The starting design is a 71-residue helical minibinder set against an armadillo repeat-containing protein from a eukaryote.

Target sequence: MTSAKVVLQVFENYQKSRVGFVQTVAELATKPQNIEALQSAGVMQLLRPLLLDNVPSIQQSAAIALGRLANYNDDLAEAVVNNEILPQLVYSLRHAYHFS

Starting design: NEEDKIKLIEKLLQKIEKYLKEVEELEEEAEEADDEEEIRKRRRKRRRSAIKVIKLAIRIFELLIELEKEQ

Folding the sequences together gives this model.
């Protein structure tokens, strides 16, 4: 397997995994017992780049996951404000609205 | 109808701008405050405004997806 083929395989796996990841996190965040585990895993940092994804349903799922986390836990709400997540969220919204 | 959803999105975006300005102002006030309780109070309000932004964003994404289905 060439180096270029390995890189393309990793990227393709990332694309498949990002859909599953954001859907799983959004669903897990519906239950309070899962939110502390998600916080310990550092999920906020992993959700942030998905707000800039090209697929609107991925953007929405990431926003839902972030909203559920922030609404439940004060530390996670603080992470939202301190990690520039709000500016990225609003940029994603305006982009989706502009091209709708 | 489609026009009503677009007008609602515009209204919700205006509310987002309001709460984003509030988040920024509360950060500035917390940085200037000397009292630990005042800093915590402004930080709590800042978090609440941030949550309002997220909730509004979720509503807008939902409306955008609904508009796409109607086309």

The binder's first helix lies along target Leu86, Val90 and Tyr97, with a salt bridge from binder Glu17 to target Arg94. On its second helix, Arg46 and Arg47 pair with target Glu78, while Ile54, Ile58 and Phe61 cover a largely nonpolar surface that includes target Ala63, Ile64, Leu86 and Leu93. All structures and binding changes here are computed, not measured.

## Variant 1

With I58L, F61S and E62F on the second helix, the modelled interaction gets much weaker. No reliable pose emerges. Binder Phe61 normally touches target Gln59, Gln60, Ser92 and Leu93, and serine could leave that space unfilled, though the other changes may also contribute.

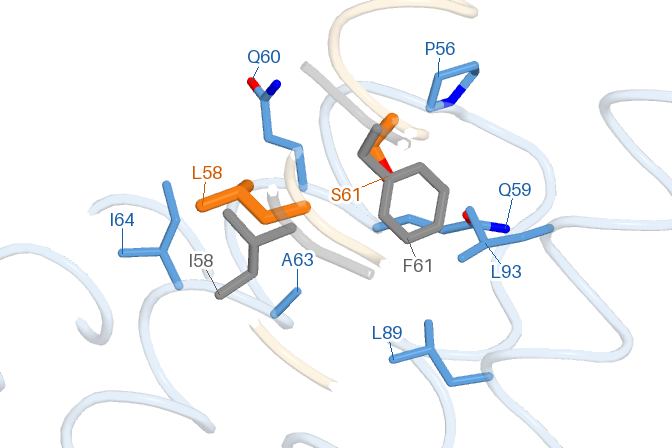
F61S and I58L near target Gln60, Ala63, Ile64 and Leu93, with old side chains gray, new ones orange and target residues blue. The close-ups each come from a single predicted structure, whose polar contacts are dashed; the text counts only contacts that most of the models share.

## Variant 2

E10K, I54A and F61Y together weaken the modelled interaction sharply. The binder's placement becomes uncertain. Lysine replaces a glutamate that hydrogen-bonds to target Tyr97, and alanine probably cannot cover target Gly67, Val80 and Leu86 as Ile54 does.

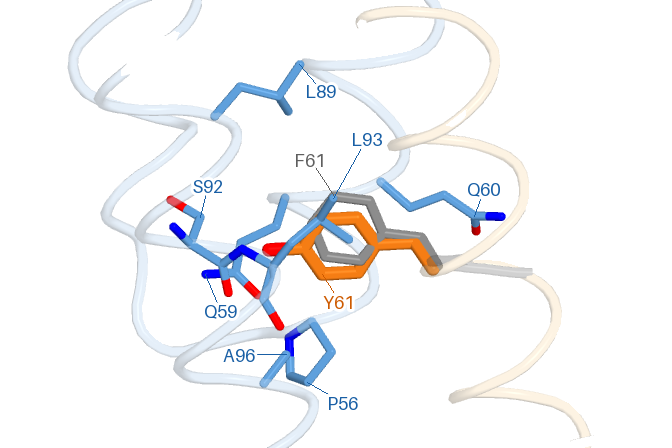
F61Y laid onto the earlier design's pose, near target Gln59, Gln60, Ser92 and Leu93.

## Variant 3

Combining I58T, F61Y and I65V gives a weaker modelled interaction. Binder Tyr61 hydrogen-bonds to the backbone of target Ser92 and Leu93, but the more polar Thr58 leaves target Ala63 and Ile64 for Gly67, and Val65 only grazes Gln60. Binder Arg46 also loses its links to target Glu78 and Asn82, so the losses may outweigh the new bonds.

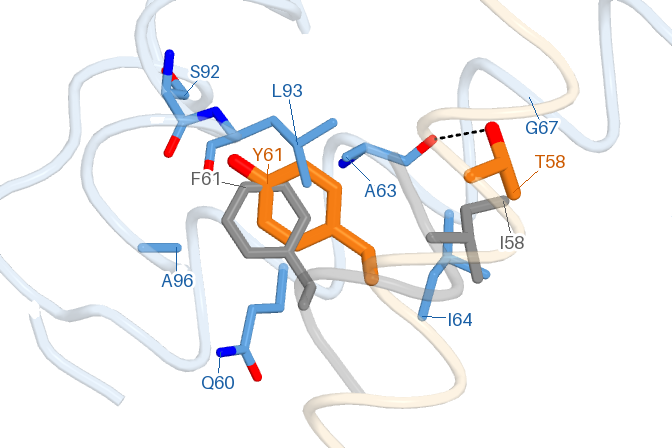
F61Y and I58T with target Ala63, Ile64, Gly67, Ser92 and Leu93.

## Variant 4

E10I, F61N and L64M leave the modelled interaction far weaker. There is no dependable pose to inspect. Isoleucine cannot keep Glu10's hydrogen bond to target Tyr97, and asparagine offers little nonpolar surface to target Leu93, so either could matter.

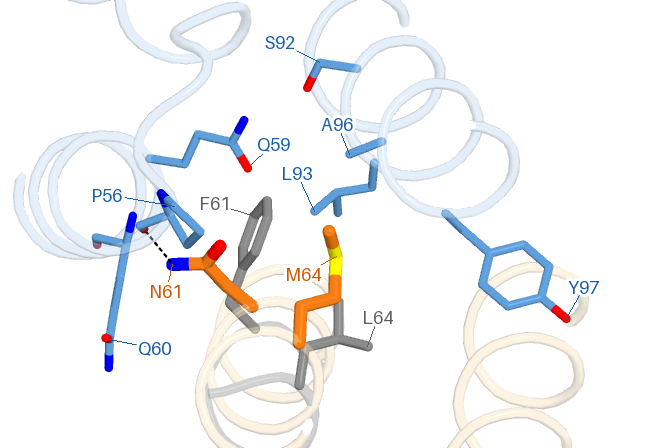
F61N and L64M near target Gln60, Leu93, Ala96 and Tyr97.

## Variant 5

Under E17D, R46F and I65F, the modelled interaction weakens greatly. The complex cannot be placed with confidence. Phenylalanine removes the charge binder Arg46 offers target Glu78, and the shorter Asp17 may struggle to reach target Arg94.

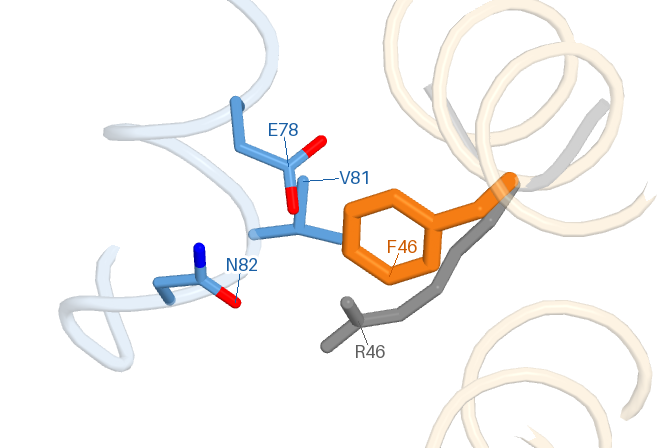
R46F laid onto the earlier design's pose, beside target Glu78, Val81 and Asn82.

## Variant 6

The modelled interaction gets weaker with I9A, R47H and I54Y. Binder Tyr54 reaches further than isoleucine, adding target Ala63, Leu66 and Leu89. However, Ala9 on the first helix hardly meets target Tyr97, and His47 trades a salt bridge to target Glu78 for a hydrogen bond. Those losses may explain the result.

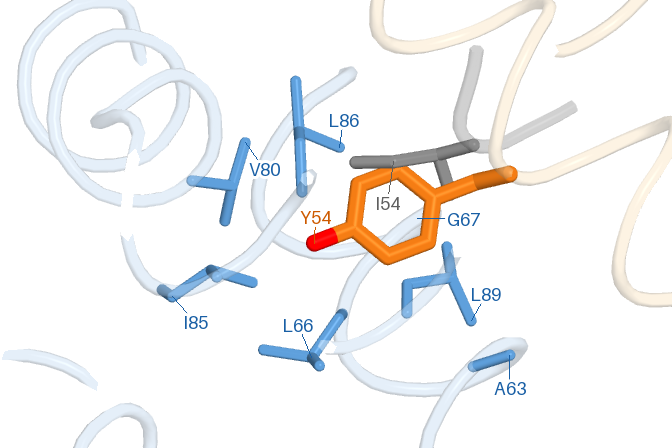
I54Y among target Ala63, Leu66, Gly67, Val80, Leu86 and Leu89.

## Variant 7

Pairing E10A with L64D makes the modelled interaction weaker. Binder Ala10 loses touch with target Tyr97, which now hydrogen-bonds to binder Asp64. That puts a charge where leucine lay against target Ala96 and Tyr97, and stripping water from it is probably costly.

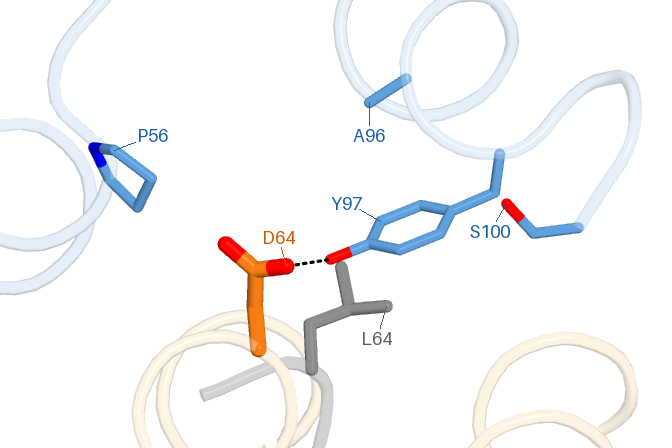
L64D near target Pro56, Ala96 and Tyr97.

## Variant 8

I58F and F61L produce a much weaker modelled interaction. No convincing pose is found. A ring may be too bulky where binder Ile58 meets target Ala63 and Ile64, but this pair cannot separate that from the change at 61.

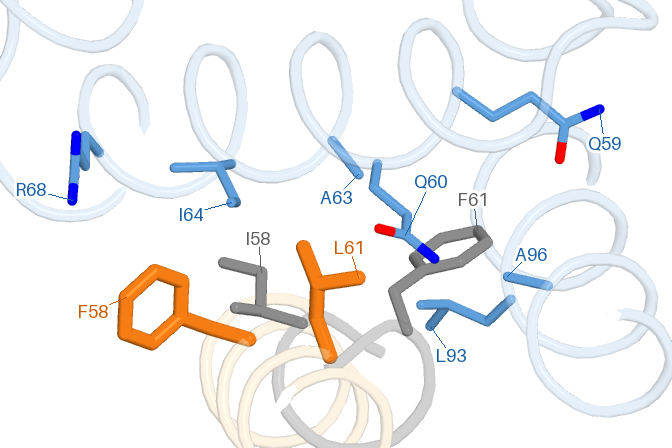
F61L and I58F near target Gln60, Ala63, Ile64 and Leu93.

## Variant 9

With I51K alone, the modelled interaction gets much stronger. This becomes the current lead. On the second helix, Ile51 rested on target Ala70, whereas lysine only brushes Ala70, Asn71 and Ala77. Binder Leu20 and Ile54 pick up target Pro87 and Leu66, while binder Ala50 leaves Leu86.

These contacts hardly explain so large a gain. A flexible, positive side chain may suit the area near target Asp74 and Glu78, although it forms no salt bridge.

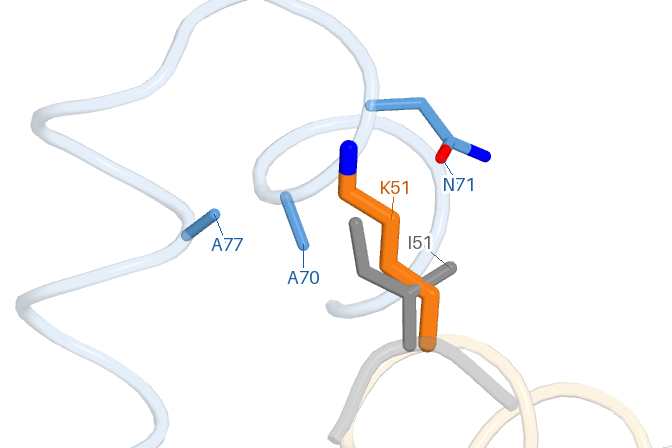
I51K beside target Ala70, Asn71 and Ala77.

## Variant 10

Changing that position again, with K51F, makes the modelled interaction far weaker. The ring settles against target Asn71, and binder Ile54 loses target Leu66. Since lysine outperforms both isoleucine and phenylalanine, this site seems to prefer charge or flexibility to nonpolar bulk.

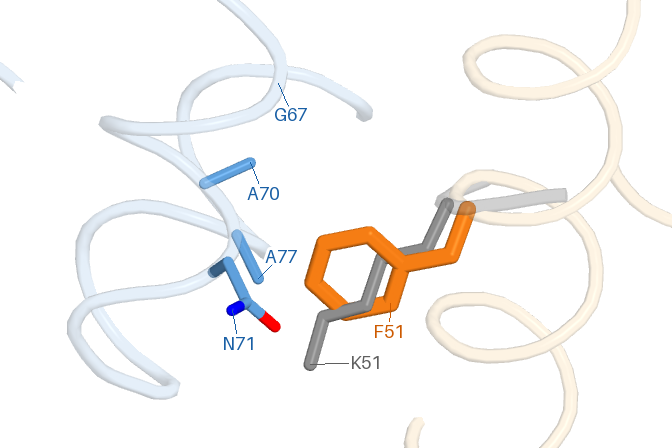
K51F near target Gly67, Ala70, Asn71 and Ala77.

## Variant 11

I16V and E62T strengthen the modelled interaction. Both carry forward with Lys51 in the current lead. On the first helix, Val16 keeps target Val90 and adds Leu93. On the second, Thr62 hydrogen-bonds to target Gln60, which glutamate scarcely touched. Either shorter side chain could account for the gain.

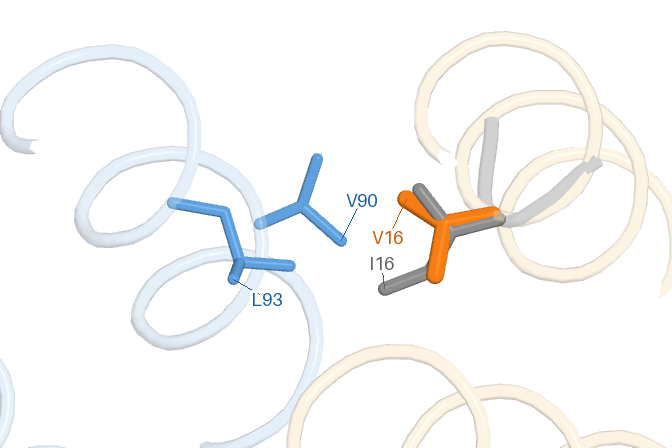
I16V with target Val90 and Leu93.

## Variant 12

R47K gives a weaker modelled interaction. Binder Lys47 keeps the salt bridges to target Asp74 and Glu78 and still touches Ala77, but no longer lies closely against the acidic side chains. Arginine's broad, flat tip probably supplies a fit that charge alone cannot.

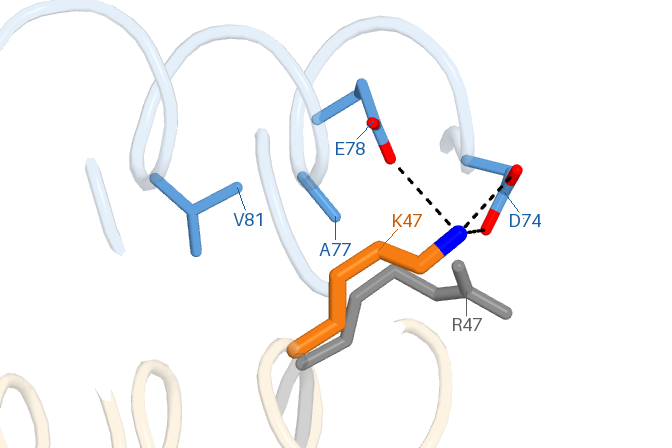
R47K near target Asp74, Ala77 and Glu78.

## Variant 13

With V16R, R47Y and V53N, the modelled interaction is much weaker. The pose is too uncertain to read. Tyrosine gives up binder Arg47's salt bridges, while Arg16 and Asn53 put charged or polar groups where valines met target Val90, Leu93 and Leu86. Any of these could hurt.

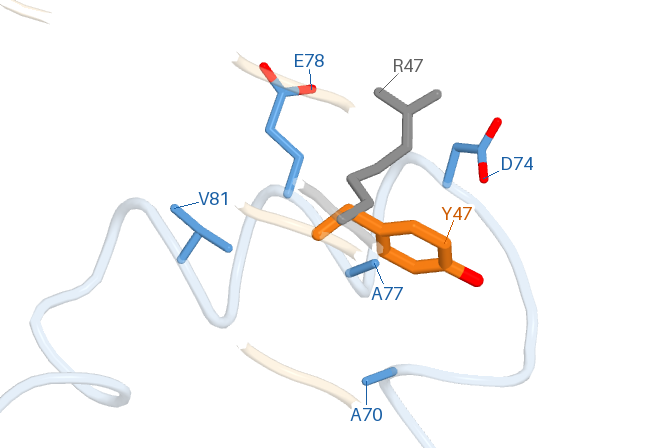
R47Y near target Asp74, Ala77 and Glu78.

## Variant 14

E68M leaves the modelled interaction essentially unchanged. Near the end of the binder's second helix, methionine rests on target Pro56, which glutamate only skimmed. This peripheral contact seems to add little, and the current lead keeps Glu68.

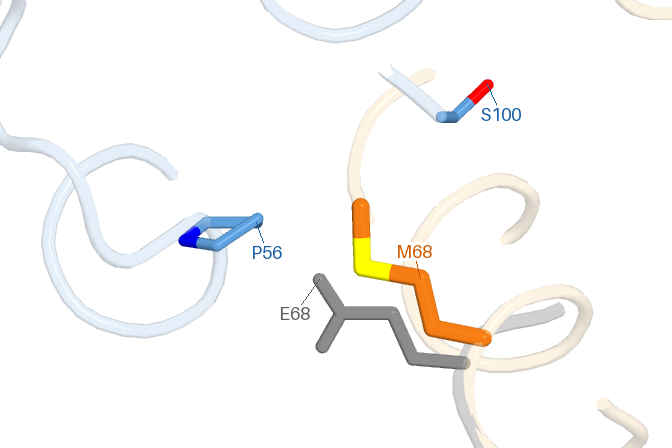
E68M near target Pro56 and Ser100.

## Variant 15

With F61L by itself, the modelled interaction stays about level. Binder Leu61 keeps target Gln59, Gln60 and Leu93, exchanging Ala63 and Leu89 for Pro56, while binder Glu10 swaps its hydrogen bond to target Tyr97 for a salt bridge to Arg94. Phe61 is retained, but its ring appears dispensable. That casts suspicion on I58F in variant 8, although the background differs.

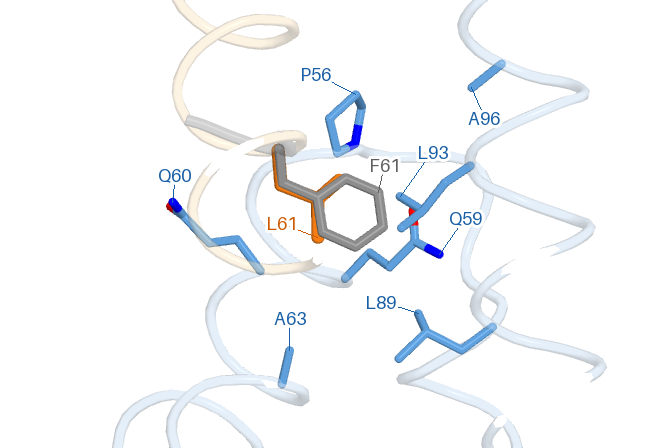
F61L among target Pro56, Gln59, Gln60, Ala63, Leu89 and Leu93.

## Variant 16

I9L, V16M and L20W, all on the first helix, weaken the modelled interaction. Each keeps its target partners: Tyr97 for Leu9, Val90 and Leu93 for Met16, and Leu86, Pro87 and Val90 for Trp20. Binder Leu64 loses target Tyr97, perhaps because added bulk shifts the helices, but the contacts offer no clear cause.

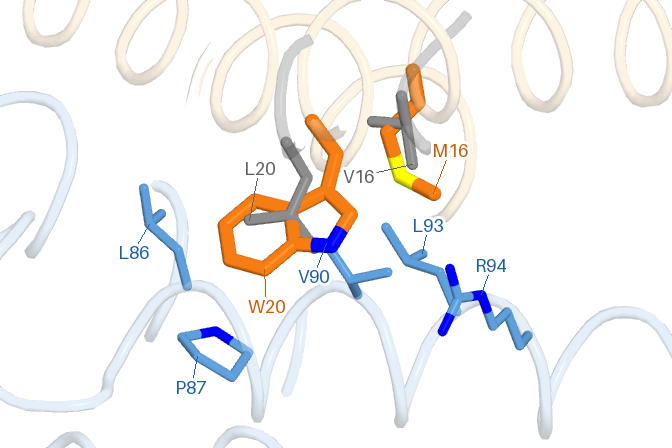
L20W and V16M with target Leu86, Pro87, Val90 and Leu93.

## Variant 17

L20F, L64F and I65V make the modelled interaction stronger. All three join the current lead. Binder Phe20 keeps target Leu86, Pro87 and Val90, and Val65 keeps Pro56, Ser57 and Gln60. Binder Phe64 extends beyond target Ala96 and Tyr97 to Ser100 in a loop. The rings may cover these patches better, offsetting losses such as Glu10's hydrogen bond to target Tyr97, but no single change can be credited.

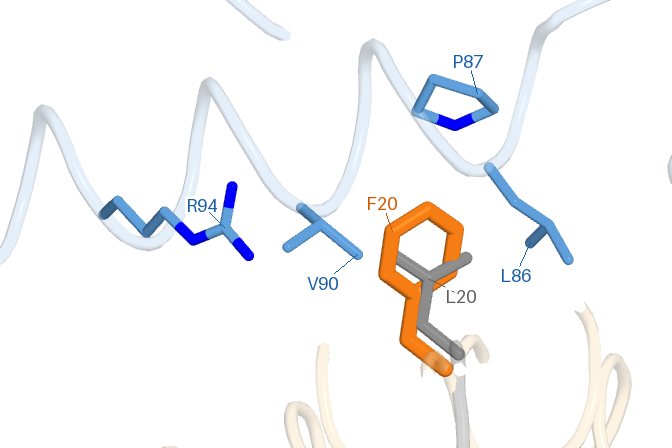
L20F near target Leu86, Pro87 and Val90.

## What this target wants

The best design overall carries I16V, L20F, I51K, E62T, L64F and I65V. Its modelled interaction is much stronger than the start's, and its interface is confidently predicted.

Final design: NEEDKIKLIEKLLQKVEKYFKEVEELEEEAEEADDEEEIRKRRRKRRRSAKKVIKLAIRIFTLFVELEKEQ

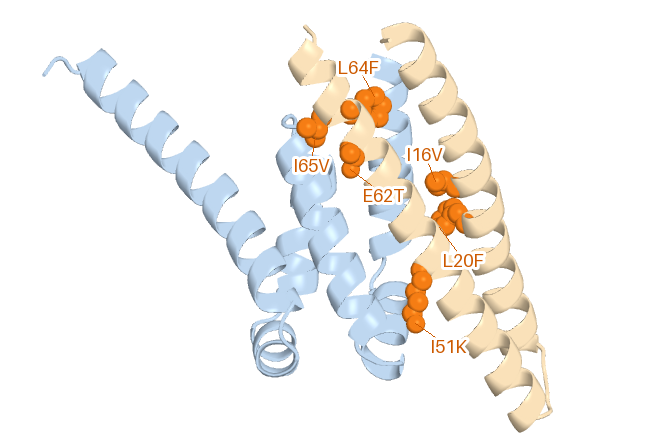
The whole final complex, with the target pale blue, the binder pale orange and side chains that differ from the start as orange spheres.

The predictions favor nonpolar side chains along target Leu86, Val90, Leu93 and Tyr97. Binder positions 16, 53, 54 and 58 carry valine or isoleucine, and position 61 takes phenylalanine or leucine about equally well. Phenylalanine at 20 and 64, and threonine at 62 facing target Gln60, are supported only in combination with other changes.

Around target Asp74 and Glu78, the predictions favor positive charge, with arginine at binder 46 and 47 and lysine at 51. The evidence is clearest at 47 and 51, which were changed singly. Binder Glu17 supplies the opposite charge for target Arg94.

They argue against isoleucine or phenylalanine at 51 and lysine at 47. Less certainly, they discourage small polar residues at 58 or 61, aspartate at 64, and losing charge at 46 or 47. An added contact is no guarantee of stronger predicted binding, as Phe51 and Met68 show.